# Swaps in a minibinder against NADH-quinone oxidoreductase subunit C

The target was subunit C of a clostridial NADH-quinone oxidoreductase, or possibly one domain of it.

Target sequence: MEREYKNSDVKLKESLESAFGEKVKVENTRPHRLFVTVSRDDALEVVKFLNEKHGLTYVSTITGLDAEDHYEVIYHFLIENTSLSVRAVIPKEDKPWVDSIVHIIPGADLYEREIKDLLGIYPKGHPNPSRQTLPDDWPEDEYPLRKDWPAKERGIR

The site combined a face of strands with arginines at one edge, a helix bearing a glutamate, and loops rich in nonpolar side chains. The binder was 66 residues long.

Starting binder: QIERLIPILARRASRFVDPEDGEEMIYKLKQRLEDIDDVERFLNVLRRQKGVSEELVEFFRRRLLQ

Co-folded model of the target and the binder:
């Protein structure tokens, strides 16, 4: 017996592609699983869209990745029976950032602070982006999930 | 130091609802947990996190020890 959902994976994919065109790459990697790739500059609009049009209210976790030529922030959302991950691609720059989604999805609060701690990606618009995950005595500007940690400091003189 | 990171990594891993989403952490975990003892410490801390299923623990165990 198939349950009828307003926001099935097929409907979500079509909706995102219609609304954002070339700004998003939407992959239905398996039934009930969507992976959405978007520029950091457009990520907040995608989250607002999913909230307003598709009832997005729940984030299970937010992860970060140091890729070779960029950073990523990946939001793991659930809408009805569809797991939907939004991957925001962030250029490697001196002060990497992503717009905070906390005013849309309050459950993102601690996860965004965690990403700042671990990768140094600043959540613009977060009301209190203070240290949350790393111990207070952890060295400032050492981000343990970046590829260059800790080898950049070891043995270099 | 890696020993201080293991609890942090385990808490992050514990939050995956779909164990297959943990795949994105596997590469990073293999980079950080190069010693089998570190892998076992990670799995032990993960198992003790609130709400963690044995399915999630087994996903990480299989991927990290193979």
């Amino acid at each position: 017996m198939e349950r009828e959902y307003k926001n099935s994976d097929v409907k979500l994919k079509e909706s995102l592609e219609s609304a954002f065109g070339e700004k998003v790459k939407v992959e239905n990697t398996r039934p009930h699983r969507l992976f959405v790739t978007v520029s950091r500059d457009d990520a907040l609009e995608v989250v607002k869209f999913l909230n307003e049009k598709h009832g997005l209210t729940y984030v299970s976790t937010i992860t970060g990745l140091d890729a070779e030529d960029h950073y990523e922030v990946i939001y793991h959302f659930l809408i009805e029976n569809t797991s939907l991950s939004v991957r925001a691609v962030i250029p490697k720059e001196d002060k990497p950032w992503v717009d905070s989604i906390v005013h849309i999805i309050p459950g993102a609060d601690l996860y965004e602070r965690e990403i700042k701690d671990l990768l140094g990606i600043y959540p613009k618009g977060h009301p209190n982006p203070s240290r949350q995950t790393l111990p207070d005595d952890w060295p400032e500007d050492e981000y343990p999930l970046r590829k260059d940690w800790p080898a950049k400091e070891r043995g270099i003189r | 130091q890696i020993e201080r990171l293991i609890p942090i990594l385990a808490r992050r891993a514990s939050r995956f609802v779909d164990p297959e989403d943990g795949e994105e952490m596997i590469y990073k975990l293999k980079q950080r947990l190069e010693d089998i003892d570190d892998v076992e410490r990670f799995l032990n801390v993960l198992r003790r996190q609130k709400g963690v299923s044995e399915e999630l623990v087994e996903f990480f165990r299989r991927r990290l020890l193979q």

All structures and binding outcomes here were computed, and none was measured.

At the start, the binder's first helix laid L5 and I8 against nonpolar target surface and paired R12 and R15 with target E114. Its second helix paired E20 and D21 with target R30 and R33, while binder E24 hydrogen-bonded to target T63 and H76. Each variant was made from the baseline, meaning the best design up to that point.

## 1. Q1H

Q1H yielded a binder predicted to grip the target less firmly than the baseline. At the binder's N-terminus, Q1 had only grazed target W138 and W149, and with histidine the complex could not be placed reliably. Such faint contacts did not explain the loss. Q1 stayed.

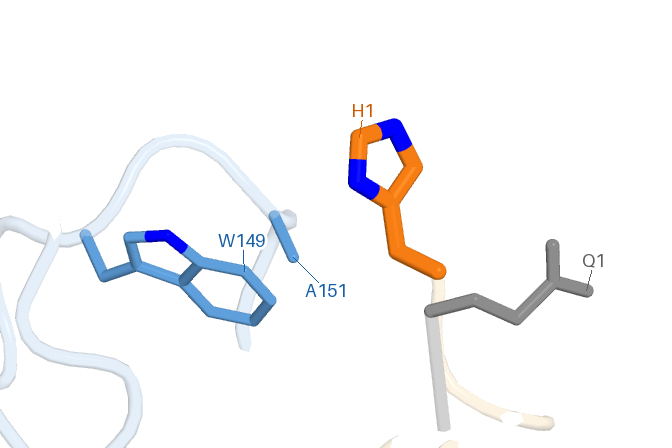
Q1H beside target W149 and A151, with the old side chain gray, the new one orange and target residues blue. The close-ups each come from a single predicted structure, whose polar contacts are dashed; some don't hold up in repeat predictions, and the text doesn't count them.

## 2. D18F

The D18F variant was modelled as neither stronger nor weaker than the baseline. In the binder loop after the first helix, D18 had formed a salt bridge with target R30, whereas phenylalanine rested against target R30, R33 and S83. The new packing may have offset the lost charge pair. The swap was not kept.

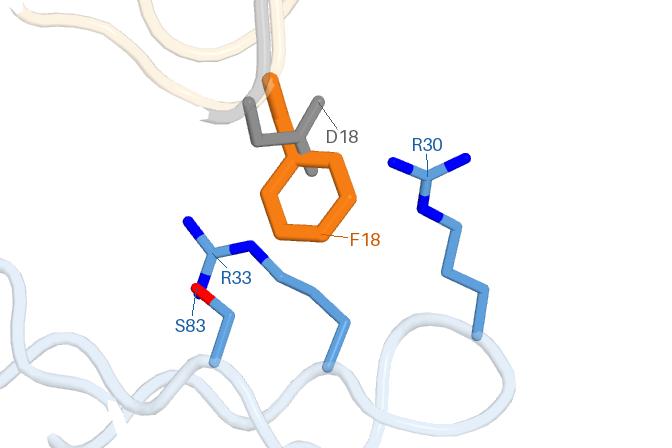
D18F with target R30, R33 and S83.

## 3. K28I

Incorporating K28I boosted predicted affinity. In the binder's second helix, K28 had touched target L145 and hydrogen-bonded to its backbone. Isoleucine gave up that bond but contacted both target L65 and L145, and a branched hydrocarbon plausibly suited these leucines better than a charged lysine. Nearby, binder Y27 gained a hydrogen bond to the backbone of target D66 and contact with A67. K28I entered the baseline.

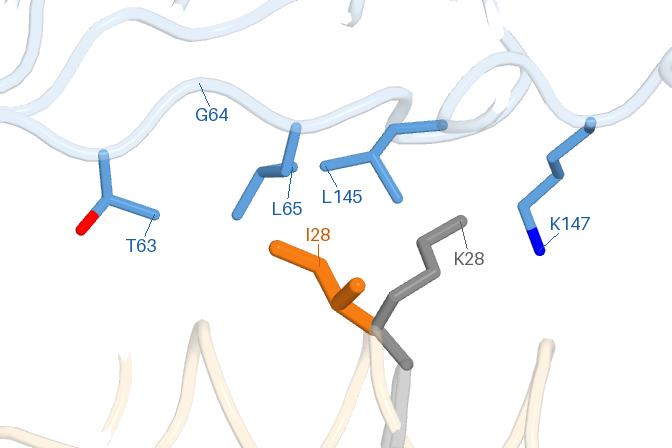
K28I with target T63, G64, L65, L145 and K147.

## 4. R4F+D18F

R4F+D18F gave a binder expected to hold the target more firmly than the baseline. In the first helix, binder position 4 traded a salt bridge with target D137 and contact with P135 for aromatic packing against W138. Binder position 18 lost its bridge to target R30 and touched S83.

Because D18F had been neutral, R4F seemed the likelier contributor, but it was never tested alone and the baseline had since changed. Both swaps were carried forward.

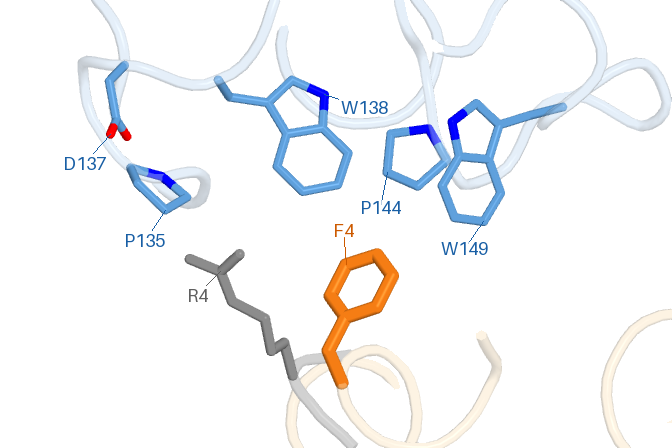
R4F with target P135, D137, W138, P144 and W149.

## 5. E34R

Built from the baseline, the E34R variant was predicted to bind about equally well. This binder loop position made no lasting target contact with either side chain, which probably explained why reversing its charge mattered little. Elsewhere, binder L5 and R32 gained packing against target W149, while binder I28 lost target L65. E34 stayed.

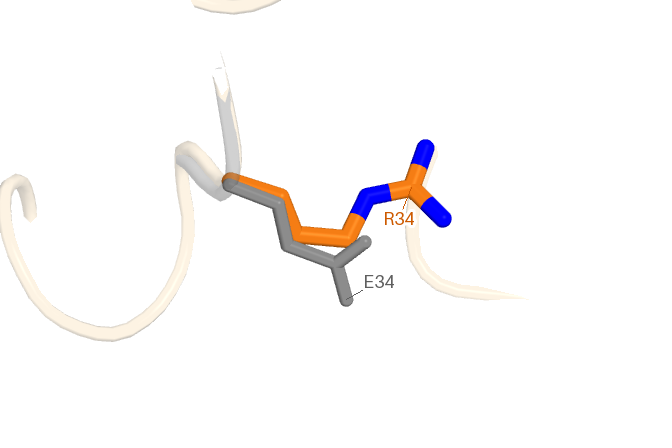
E34R, with the old binder laid onto the new pose and no target residue near enough to draw.

## 6. I8V

Incorporating I8V left computed affinity about the same. Both side chains reached from the binder's first helix to target T133, so the extra carbon of isoleucine apparently added little. The baseline kept I8.

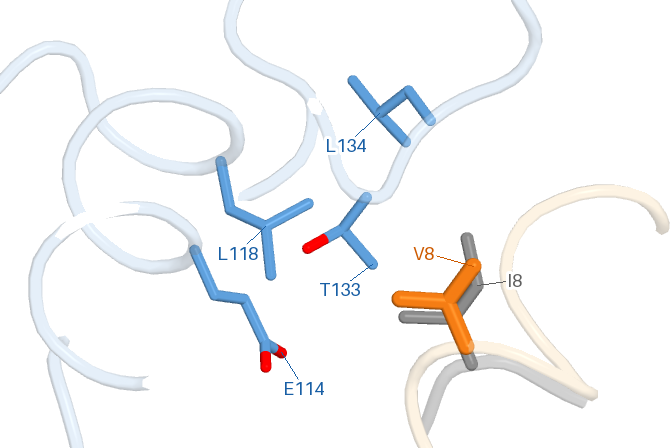
I8V with target E114, L118, T133 and L134.

## 7. R12H+Y27N

R12H+Y27N yielded a binder predicted to grip far less firmly than the baseline. Binder R12 had formed a salt bridge with target E114. Histidine, shorter and mostly neutral, made a hydrogen bond there instead, along with contacts to target T63, G64, L118 and L145. Binder Y27 had leaned on target L65, while asparagine merely brushed K147.

The binder also shifted, and its E24 lost hold of target T63. Lost charge, lost ring packing or both could have been responsible. Neither swap was kept.

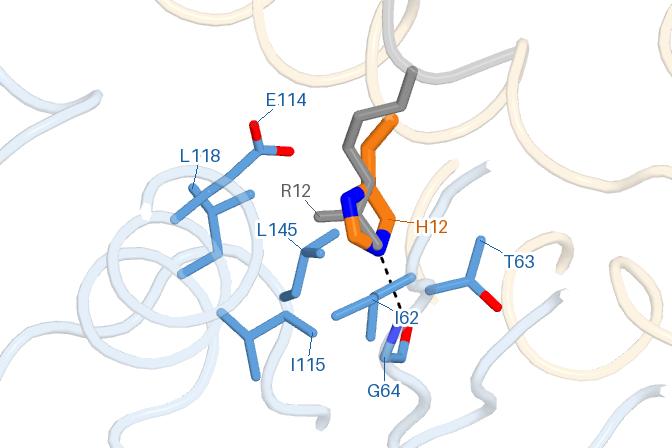
R12H with target T63, G64, E114, L118 and L145.

## 8. E20K+E24Q

The E20K+E24Q variant was by far the weaker binder in prediction, and no dependable bound arrangement emerged. In the baseline's second helix, E20 had paired with target R30, and binder E24 had hydrogen-bonded to target T63 and H76. Lysine might have repelled the arginine, and glutamine might have weakened those bonds, but the effects could not be separated. Both glutamates stayed.

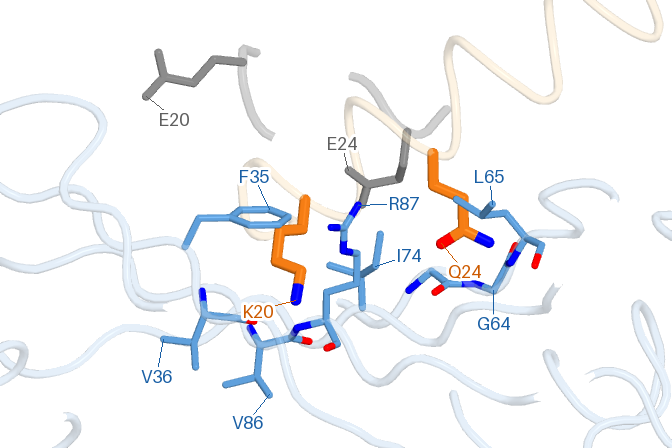
E20K+E24Q laid onto the earlier pose, with target residues including F35, T63, L65 and I74.

## 9. L29V

Incorporating L29V raised predicted affinity. Neither residue at this position in the binder's second helix touched the target consistently, so direct contact did not explain the gain. The smaller side chain may have let the helices settle differently: binder L5 reached target L145, binder D21 exchanged contact with target H76 for a hydrogen bond to S83, and binder Q31 bonded to the backbone of target D66. L29V joined the baseline.

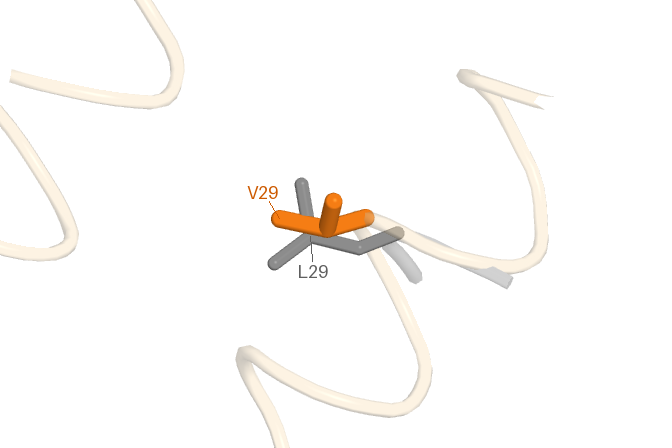
L29V, with no target residue near enough to draw.

## 10. E24H

E24H produced a binder expected to hold on less firmly than the baseline. Histidine still lay against target L65 and I74 and added F35, but the glutamate's hydrogen bonds to target T63 and H76 disappeared. Packing alone apparently could not replace those polar links to the strands. E24 was retained.

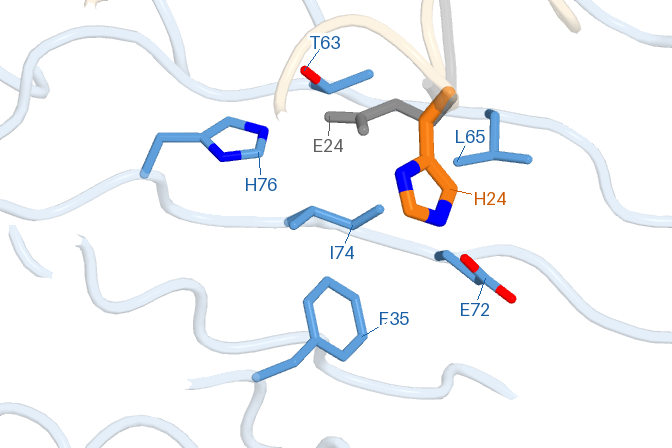
E24H with target F35, T63, L65, I74 and H76.

## 11. Y27R

The Y27R variant was modelled as a weaker binder than the baseline. Binder Y27 had covered target L65 and A67 and hydrogen-bonded to the D66 backbone. Arginine kept only the L65 contact, suggesting that a rigid ring with a hydroxyl fitted this strand end better than a flexible, charged chain. Y27 stayed.

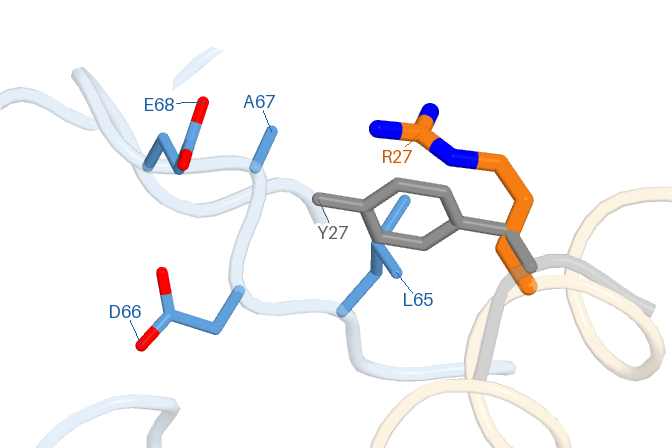
Y27R with target L65, D66, A67 and E68.

## 12. R12N+D21E

Incorporating R12N+D21E sharply reduced predicted affinity. At binder position 12, asparagine replaced the salt bridge to target E114 with a hydrogen bond, lost G64 and L118, and touched L145. At binder position 21, the longer glutamate preserved the bridge to target R33 and met F35, but lost the bond to S83. The pose shifted as well.

As with R12H, losing the positive charge was a plausible cause, though a second swap again clouded the reading. The baseline stood.

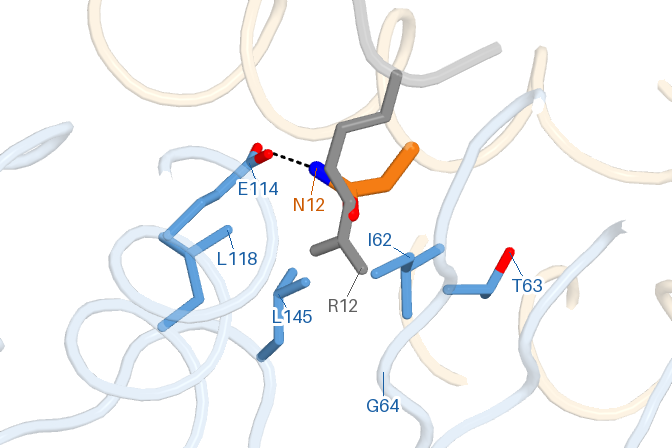
R12N with target G64, E114, L118 and L145.

## 13. R12K

R12K yielded a binder predicted to grip more firmly than the baseline. Lysine preserved the salt bridge to target E114 and the packing against E114 and L118, while dropping arginine's hydrogen bond to the target G64 backbone. This supported the idea that a positive charge on a long side chain mattered more than that bond. No new contact explained why lysine did better. R12K was carried forward.

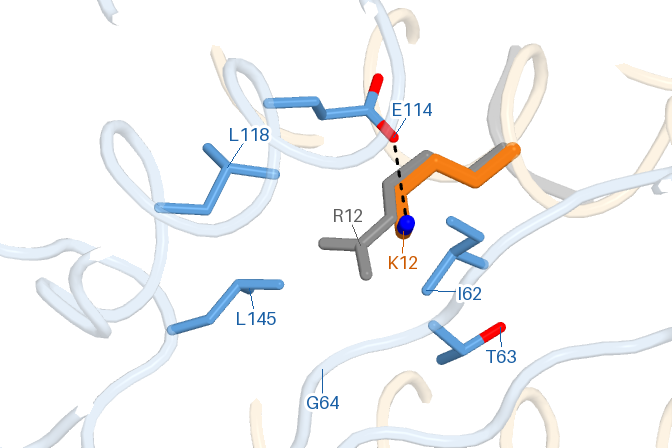
R12K with target G64, E114, L118 and L145.

## 14. F4Y+Y27R

The F4Y+Y27R variant was computed to be weaker than the baseline. Binder F4 had nestled among target W138, P144 and W149, whereas the more polar tyrosine touched P135 and W138. Binder R27 again missed target D66 and A67. Since Y27R alone had hurt an earlier baseline, the effect of F4Y remained uncertain. Neither was kept.

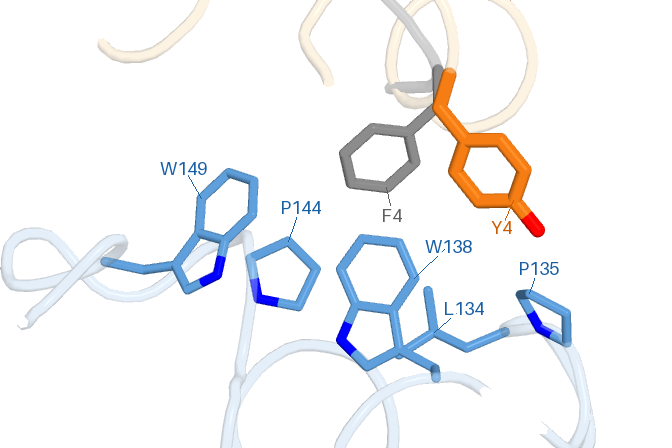
F4Y with target P135, W138, P144 and W149.

## 15. Y27R+R32A

Incorporating Y27R+R32A greatly lowered expected affinity. In the binder's second helix, R32 had hydrogen-bonded to the backbone of target P144, R146 and W149. Alanine has no side-chain donors and scarcely reached target L145. Binder R27 lost the same contacts as before, and binder R15 lost its bridge to target E114.

The drop exceeded that of Y27R alone, hinting that R32 mattered, although R32A was not isolated and the baselines differed. Both swaps were discarded.

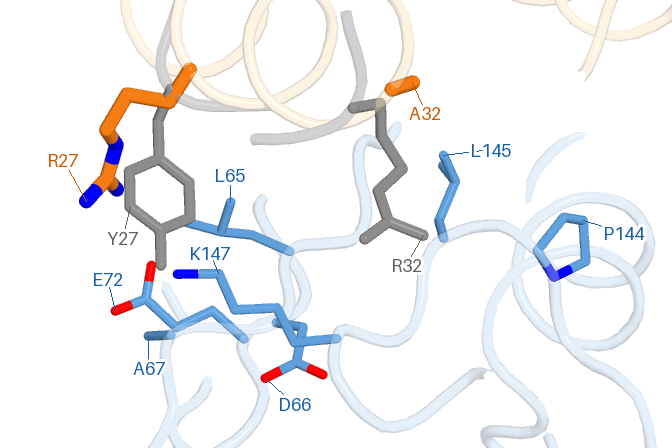
Y27R+R32A with target L65, D66, A67, P144, L145 and K147.

## 16. Q1I

Q1I gave a binder predicted to grip less firmly than the baseline. Neither N-terminal side chain stayed in contact with the target, and binder R11 even gained a salt bridge to target E114. The contacts left this loss unexplained. Q1 stayed.

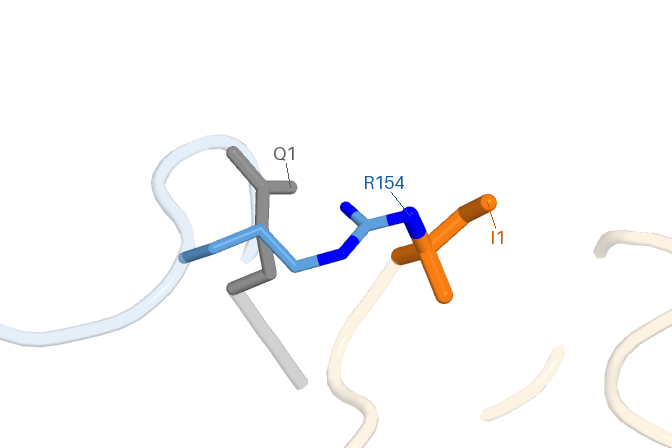
Q1I near target R154, with the old binder laid onto the new pose.

## The resulting design

The best design was variant 13, carrying R4F+R12K+D18F+K28I+L29V. It was predicted to bind far better than the starting binder, with a confidently modelled interface.

Final binder: QIEFLIPILARKASRFVFPEDGEEMIYIVKQRLEDIDDVERFLNVLRRQKGVSEELVEFFRRRLLQ

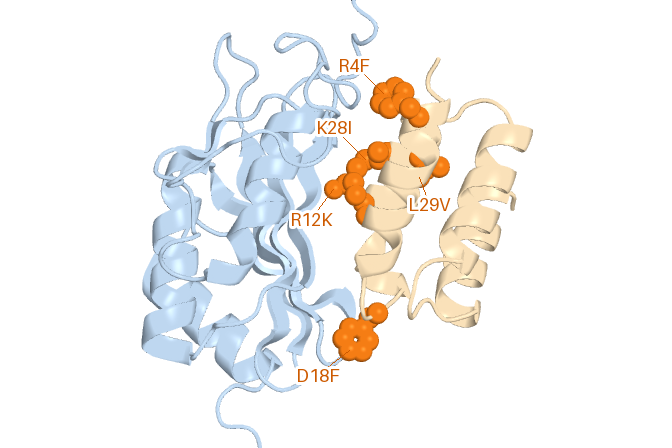
The whole final complex, with the target pale blue, the binder pale orange and side chains that differ from the start as orange spheres.

## What this target wanted

The predictions favored nonpolar side chains facing the target's exposed tryptophans and leucines. Binder F4 sat against target W138, P144 and W149, with binder L5 alongside, and binder I28 spanned target L65 and L145. Binder position 8 accepted isoleucine or valine, and position 18 aspartate or phenylalanine. Valine was preferred to leucine at binder position 29, probably for an indirect reason.

Around that packing, the favored designs matched the target's charges and hydrogen-bonding groups. Binder positions 12 and 15 offered long, positive side chains to target E114, with lysine best among those tried at 12. Acidic binder E20 and D21 faced target R30 and R33, and binder E24 bonded to target T63 and H76. Binder Y27 and R32 engaged the target's backbone at D66 and in the loop from P144 to W149, respectively.

The predictions argued against histidine at binder position 24, arginine at 27 and, for unclear reasons, histidine or isoleucine at 1. The largest losses came from paired swaps, so individual blame stayed uncertain, but each pair removed a charged binder side chain that had made a salt bridge or hydrogen bonds to the target. Overall, the predictions favored preserving the charges at binder positions 12, 20, 24 and 32 while improving the nonpolar fit beside them.